Mutating a minibinder against an archaeal PilTVapc superfamily protein

The target is a PilTVapc superfamily protein from Archaea, or possibly one domain of it.

Target sequence: MVVVGMDTNALMMPVECDIRVFDELDRLFGRDLADTVVPSAVLDELDDLAGGHGEAATAASVGTDLAERCRVVETNVSYADDAIVELATDGEFDYVVTNDAPLRDRLLSHGVHVVSRQGETNLGIQSP

Starting binder sequence: MSRRERRDERALRTLRELFREYGQAAAAGSPEAPKIRALIRRVVRIYGLQDFPEVLERFRRAA

Modelled complex:
């Protein structure tokens, strides 16, 4: 069992990037061995984006439904990326899923493993 | 109504809106029409609704 933090774009990538995020996590870590965790700040960001228009709003609406498959952790940090980094540096995550390069770089600099897009439809692991 | 049925109903509401947007874009000759169609296909696949009669009928009418 590994604990995997889910950034906002991790939940939006099935729509935005055509990546089957949970199938890819099963491939990387083994079936049902990834304990996927969504900070409450990420859910709040998805709610905000779902209120908009276009593909991003659709991706966020779908992402909110996908988050029901995940374990939610309450945070008192307003911004999703800051919540992810804080929880990761506190040792709450073994891995974080994100395609955001600035967040990836912050996580790697703190010794946190990152799962991100590798190719067109797959995820790969980047280690510090 | 089960949690699965409620999820499916939310998904169908989203899809109905997307099909409406697709129809408007296609009627206008907008370059957005094929992008909306691709988005619909992804949403259908994510929710596993490929074989739902309403989805099949809407794809037939949109073709």
């Amino acid at each position: 069992m590994v604990v995997v933090g889910m950034d906002t774009n991790a939940l939006m990538m099935p729509v935005e990037c055509d990546i089957r995020v949970f199938d890819e996590l099963d491939r990387l870590f083994g079936r049902d061995l990834a304990d996927t965790v969504v900070p409450s700040a990420v859910l709040d960001e998805l709610d905000d984006l779902a209120g908009g228009h276009g593909e991003a709003a659709t991706a966020a609406s779908v992402g909110t439904d996908l988050a029901e498959r995940c374990r939610v952790v309450e945070t008192n940090v307003s911004y999703a990326d800051d919540a992810i980094v804080e929880l990761a540096t506190d040792g709450e995550f073994d891995y974080v899923v994100t395609n955001d390069a600035p967040l990836r770089d912050r996580l790697l600099s703190h010794g946190v493993h990152v799962v991100s897009r590798q190719g067109e439809t797959n995820l790969g692991i980047q280690s510090p | 109504m089960s949690r699965r049925e409620r999820r499916d109903e939310r998904a169908l509401r989203t899809l109905r809106e997307l099909f409406r947007e697709y129809g408007q874009a296609a009627a206008a000759g907008s370059p957005e029409a094929p992008k909306i169609r691709a988005l619909i296909r992804r949403v259908v696949r994510i929710y596993g609704l490929q074989d739902f009669p309403e989805v099949l009928e809407r794809f037939r009418r949109a073709a």

All structures and outcomes described here come from a structural model, so they are plausible predictions that no measurement has checked.

Round 1. Arg42Phe, in the binder's second helix, is predicted to bind worse than the starting design, which remains the parent sequence. Arg42 hydrogen-bonds to the backbone of target Val15, rests against target Asp18 and forms a salt bridge with target Glu55. With phenylalanine, the binder cannot be placed reliably on the target. The ring cannot make arginine's polar contacts and may be the wrong shape to compensate through packing.

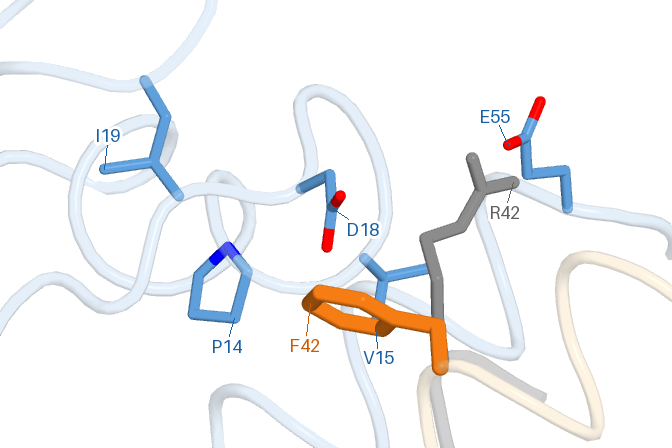
Arg42Phe near target Val15, Asp18 and Glu55, with the old side chain in gray, the new one in orange and target residues in blue. These views use one predicted model apiece and draw its polar contacts as dashes; the text goes by what most predictions agree on, which may be fewer bonds.

Round 2. Leu18Val, Leu39Ile and Val43Lys together decrease predicted affinity and are dropped. In the parent sequence, Leu39 lies against target Thr58 and Glu55, Leu18 grazes Thr58, and Val43 grazes Thr58 and Val62. The variant has no dependable bound arrangement. A charged lysine beside the target's nonpolar Val62 is a reasonable suspect, but the three effects cannot be separated.

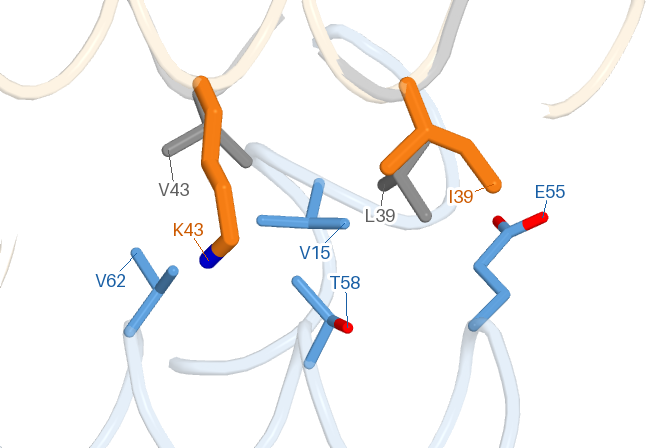
Leu39Ile and Val43Lys, overlaid on the parent's pose, near target Val15, Glu55, Thr58 and Val62.

Round 3. Arg45Trp, in the second helix, leaves predicted affinity about the same, so Arg45 stays. The arginine forms a salt bridge with target Asp18 but also presses against the similarly charged target Arg20. Tryptophan keeps only the packing with Arg20. Losing an attraction and a repulsion together may roughly cancel out.

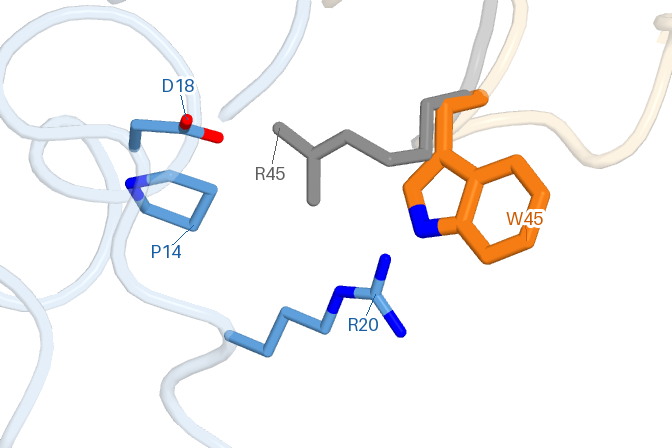
Arg45Trp with target Pro14, Asp18 and Arg20.

Round 4. With Arg42Ile, the design is expected to be a stronger binder, and it becomes the parent sequence. Isoleucine gives up the hydrogen bond to target Val15 and the salt bridge to Glu55, while still lying against Asp18. Those polar contacts therefore seem dispensable. Comparison with phenylalanine suggests that a compact, branched side chain fits here where a broad ring does not.

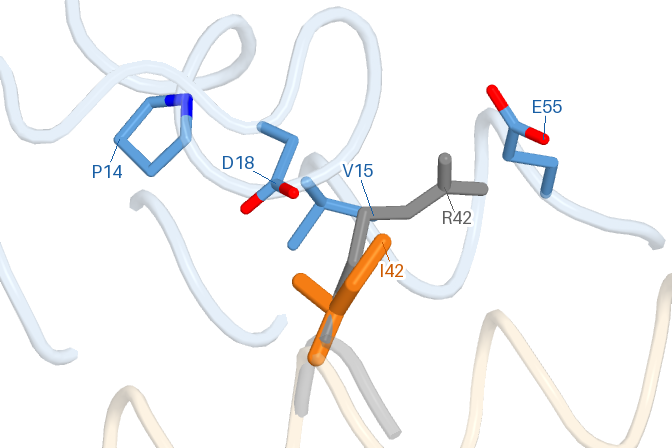
Arg42Ile with target Pro14, Val15, Asp18 and Glu55.

Round 5. The combination of Arg10Met, Leu39Ala and Ile42Leu is predicted to bind far worse and is discarded. It removes the charge that pairs Arg10 with target Asp65 and Glu68, shortens the side chain covering target Glu55 and Thr58, and reshapes the one against Asp18. No trustworthy complex emerges, and any of these changes could contribute.

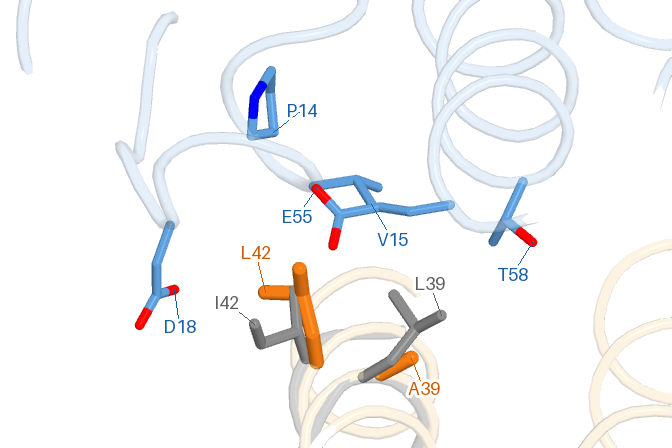
Ile42Leu and Leu39Ala, overlaid on the parent's pose, near target Val15, Asp18, Glu55 and Thr58.

Round 6. Arg7Gln, in the first helix, is expected to give a weaker binder and is not kept. Both side chains only brush target Asp65, so direct contacts do not explain the difference. Arginine's positive charge may help at a distance, since target Asp65 and Glu68 make this region acidic.

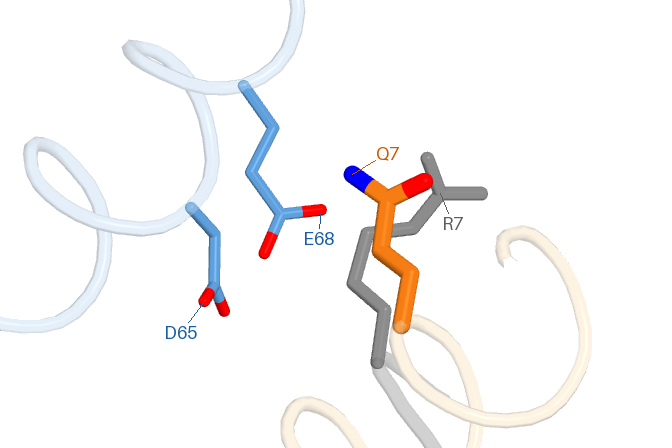
Arg7Gln near target Asp65 and Glu68.

Round 7. Leu49Met, in a binder loop, increases predicted affinity and joins the parent sequence. Neither residue has a lasting contact with the target, but binder Val43 now settles against target Val62. The more flexible methionine may let the second helix sit a little differently, an indirect effect.

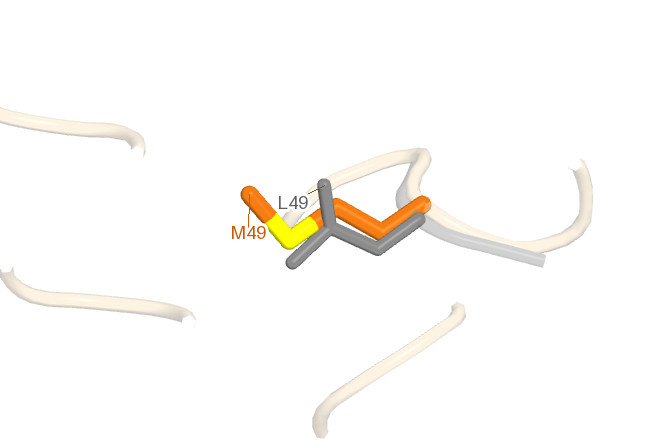
Leu49Met, with no target residue near enough to draw.

Round 8. Ser2Thr makes essentially no difference to predicted affinity, and the parent sequence keeps serine. This position lies in the loop at the binder's N-terminus, where neither residue engages the target consistently. Exchanging one small hydroxyl-bearing side chain for another probably disturbs little.

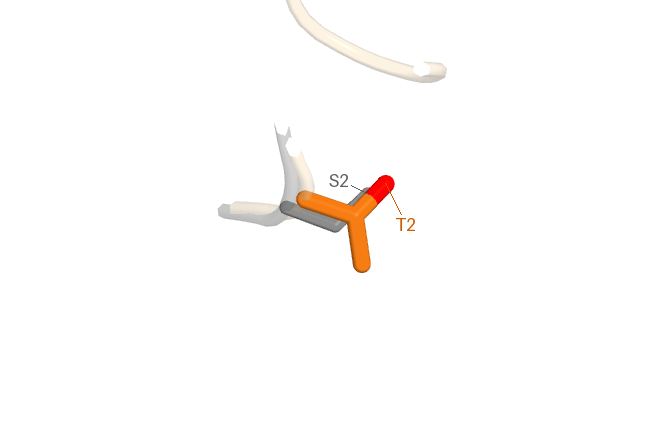
Ser2Thr, with no target residue within drawing range.

Round 9. Phe19Ile, in the first helix, is predicted to bind much worse and is rejected. Neither side chain holds a contact with the target, and the added packing of binder Arg10 against target Asp65 does not account for the loss. Phenylalanine may instead support the binder's own fold, which the smaller, β-branched isoleucine could unsettle.

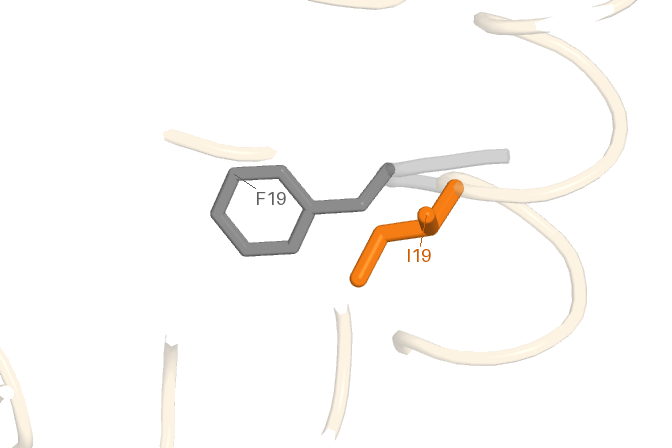
Phe19Ile, with no target residue close enough to show.

Round 10. The Thr14Leu variant is predicted to bind better and becomes the parent sequence. From the first helix, threonine only skims target Thr58 and Ser61, whereas leucine packs against Thr58. Leucine is longer and favors helices, so it plausibly reaches that residue's nonpolar surface while steadying the binder. The gain comes even though binder Val43 loses its packing with target Val62.

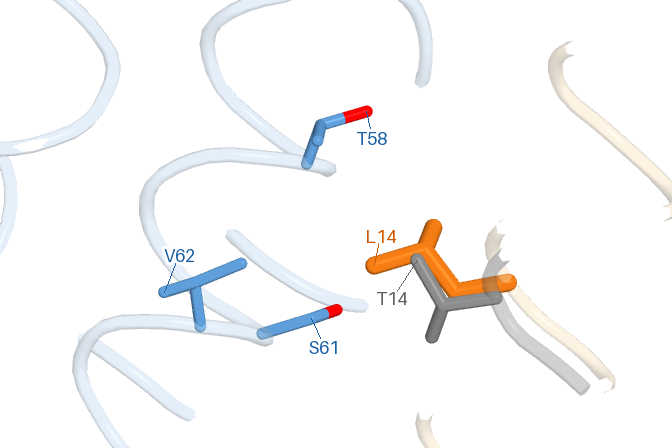
Thr14Leu with target Thr58, Ser61 and Val62.

Round 11. After Arg10Thr, predicted affinity decreases sharply, so arginine stays. Its salt bridges from the first helix to target Asp65 and Glu68 give way to a glancing touch on Asp65. Binder Leu14 also loses its packing with target Thr58, as does Ile42 with target Asp18. The long, positive side chain appears to anchor the binder in a way that supports distant contacts too.

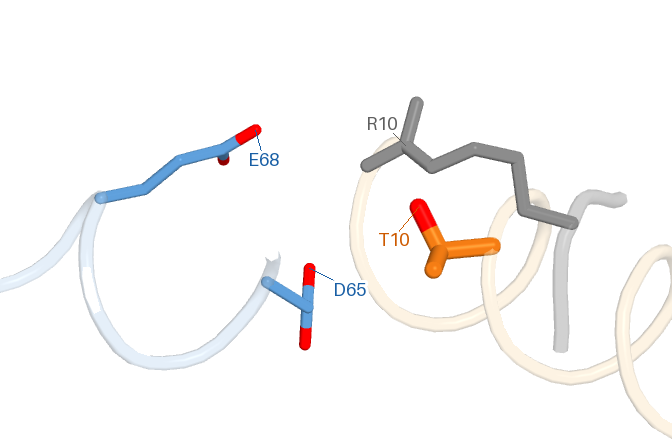
Arg10Thr with target Asp65 and Glu68.

Round 12. Arg3Asn, Leu39Gly and Ile46Val are expected to make a much weaker binder, and none is retained. Position 3 loses a faint contact with target Glu68, and glycine leaves target Glu55 and Thr58 without Leu39's cover. Ile46 nestles among target Pro14, Val15 and Val62, whereas valine meets Val62 and Leu66. Lost packing and glycine's tendency to loosen helices could both matter, though no mutation is tested alone.

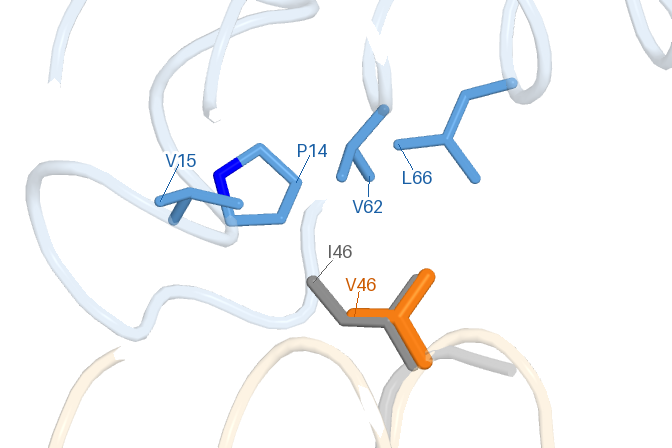
Ile46Val with target Pro14, Val15, Val62 and Leu66.

Round 13. Leu18Ser, in the first helix, greatly decreases predicted affinity and is set aside. Leucine makes only marginal contact with target Thr58, and serine has no stable target contact. Binder Ile46 also comes away from target Val15. This suggests that Leu18's nonpolar bulk helps hold the helices in position.

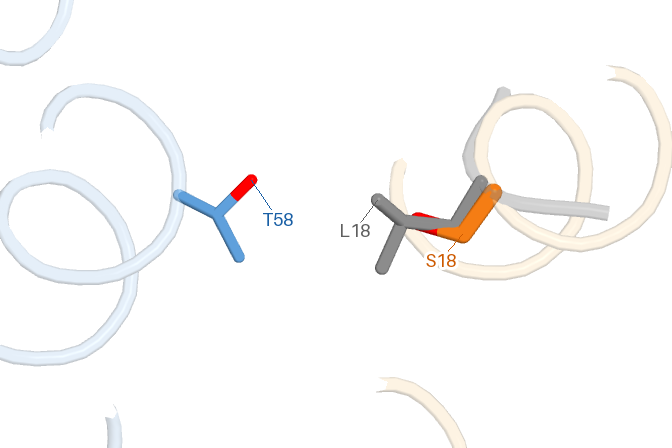
Leu18Ser near target Thr58.

Round 14. Carrying Arg7Lys, Ile46Val and Tyr47Met, the design is predicted to bind far worse, and the parent sequence stands. Arg7 lightly touches target Asp65 and Glu68, Ile46 fills the patch at target Pro14, Val15 and Val62, and Tyr47 lies across Val62 and Asp65, hydrogen-bonding to the latter. The variant's placement is too uncertain to assign contacts. Methionine lacks tyrosine's ring and hydroxyl, and valine is shorter than isoleucine, but each mutation's share is unknown.

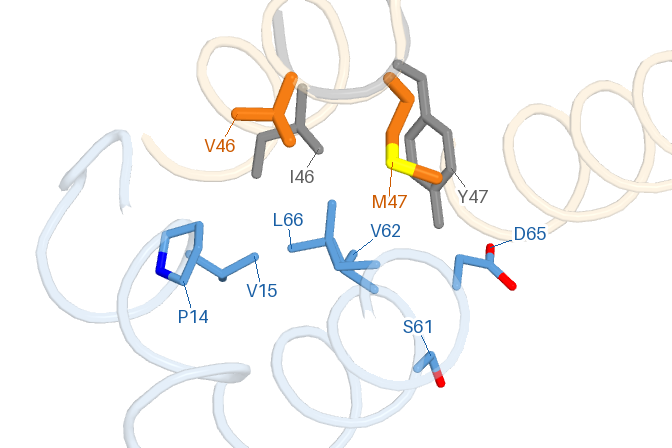
Ile46Val and Tyr47Met, overlaid on the parent's pose, near target Pro14, Val15, Val62 and Asp65.

Round 15. Leu14Ile is expected to produce a far weaker binder, so leucine remains. The side chain's packing moves from target Thr58 to Ser61. Isoleucine, like the original threonine, branches next to the backbone, which may limit its reach toward Thr58 and suit the helix less well. Being nonpolar is apparently not enough here.

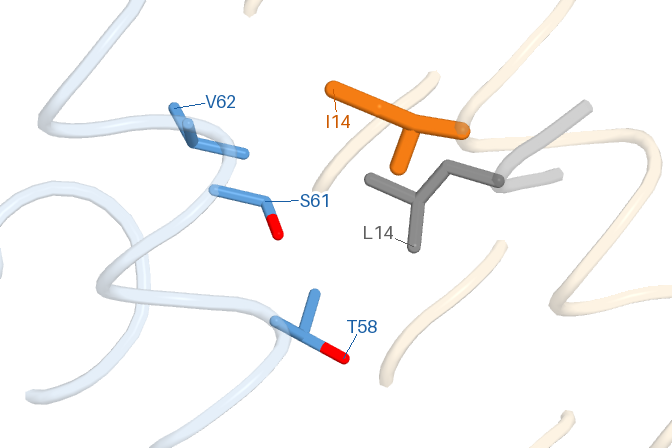
Leu14Ile with target Thr58, Ser61 and Val62.

Round 16. With Ile46Leu, in the second helix, predicted affinity decreases steeply, and the mutation is dropped. Leucine keeps the contact with target Pro14 but loses Val15 and Val62. The two side chains have the same atoms, so branching probably determines which can span this nonpolar patch. The preference is the reverse of that at binder position 14.

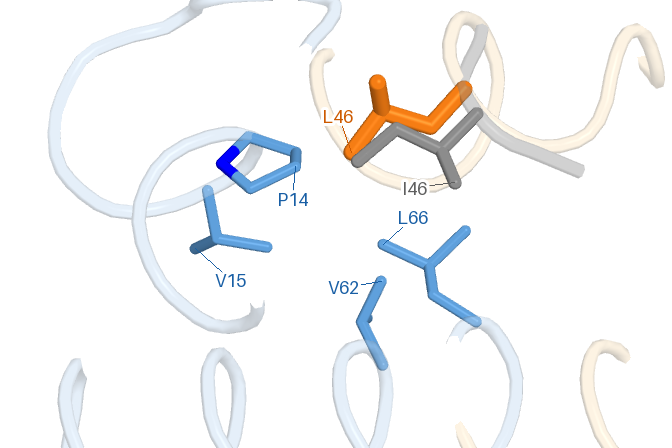
Ile46Leu with target Pro14, Val15, Val62 and Leu66.

Round 17. Arg3Leu, at the start of the first helix, is predicted to bind worse and is not adopted. Arginine just reaches target Glu68, while leucine finds no regular partner on the target. As with binder Arg7, a positive charge near the acidic patch may contribute more than its slight contact suggests.

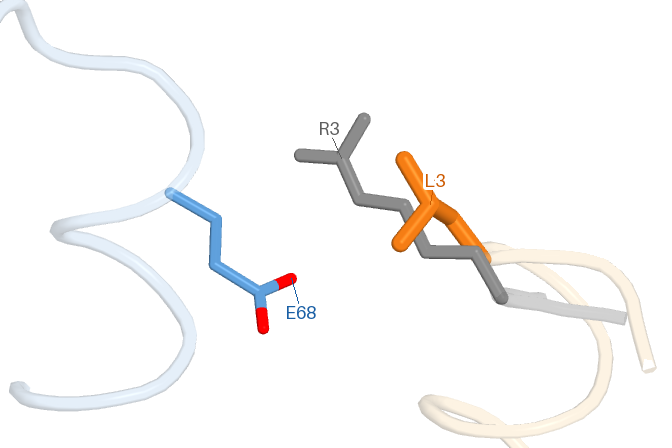
Arg3Leu near target Glu68.

Round 18. Together, Tyr22Phe, Ile36Leu and Ala38Glu increase predicted affinity, and all are kept. Positions 22, in the first helix, and 36, in the second, have no persistent target contact before or after. Ala38 has none either, and Glu38 brings a negative charge near target Asp18, which would ordinarily be unfavorable. These contacts do not explain the gain. Better packing or helix stability within the binder is possible, but no single mutation can be credited.

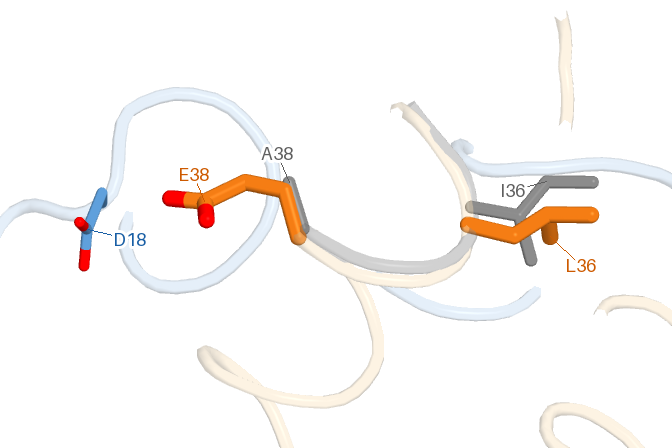
Ala38Glu and Ile36Leu, shown with target Asp18.

The best design overall is the one from round 18, which is predicted to bind far better than the start. It carries Thr14Leu, Tyr22Phe, Ile36Leu, Ala38Glu, Arg42Ile and Leu49Met, and its interface is modelled with confidence.

Final binder sequence: MSRRERRDERALRLLRELFREFGQAAAAGSPEAPKLRELIRIVVRIYGMQDFPEVLERFRRAA

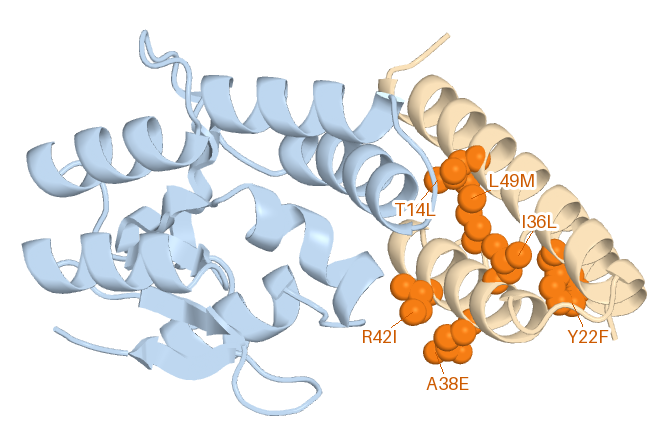
The whole final complex, with the target in pale blue, the binder in pale orange and side chains that differ from the start as orange spheres.

Against this target, the predictions favor closely fitted nonpolar side chains flanked by positive charges. At the center, binder Ile46 covers target Pro14, Val15, Val62 and Leu66, while Tyr47 offers a ring to target Val62 and a hydrogen bond to Asp65. Leucines at binder positions 14 and 39 meet target Thr58, and a compact isoleucine at 42 rests on target Asp18. On one flank, binder Arg10 pairs with target Asp65 and Glu68, probably helped by Arg3 and Arg7. On the other, binder Arg41 and Arg45 pair with target Asp18, although position 45 also tolerates tryptophan.

The predictions argue against removing the positive charges at binder positions 3, 7 and 10, putting phenylalanine at 42, or treating leucine and isoleucine as interchangeable at 14 and 46. They also favor keeping Leu18, Phe19 and Met49, which have little or no contact with the target but may hold the binding surface in shape.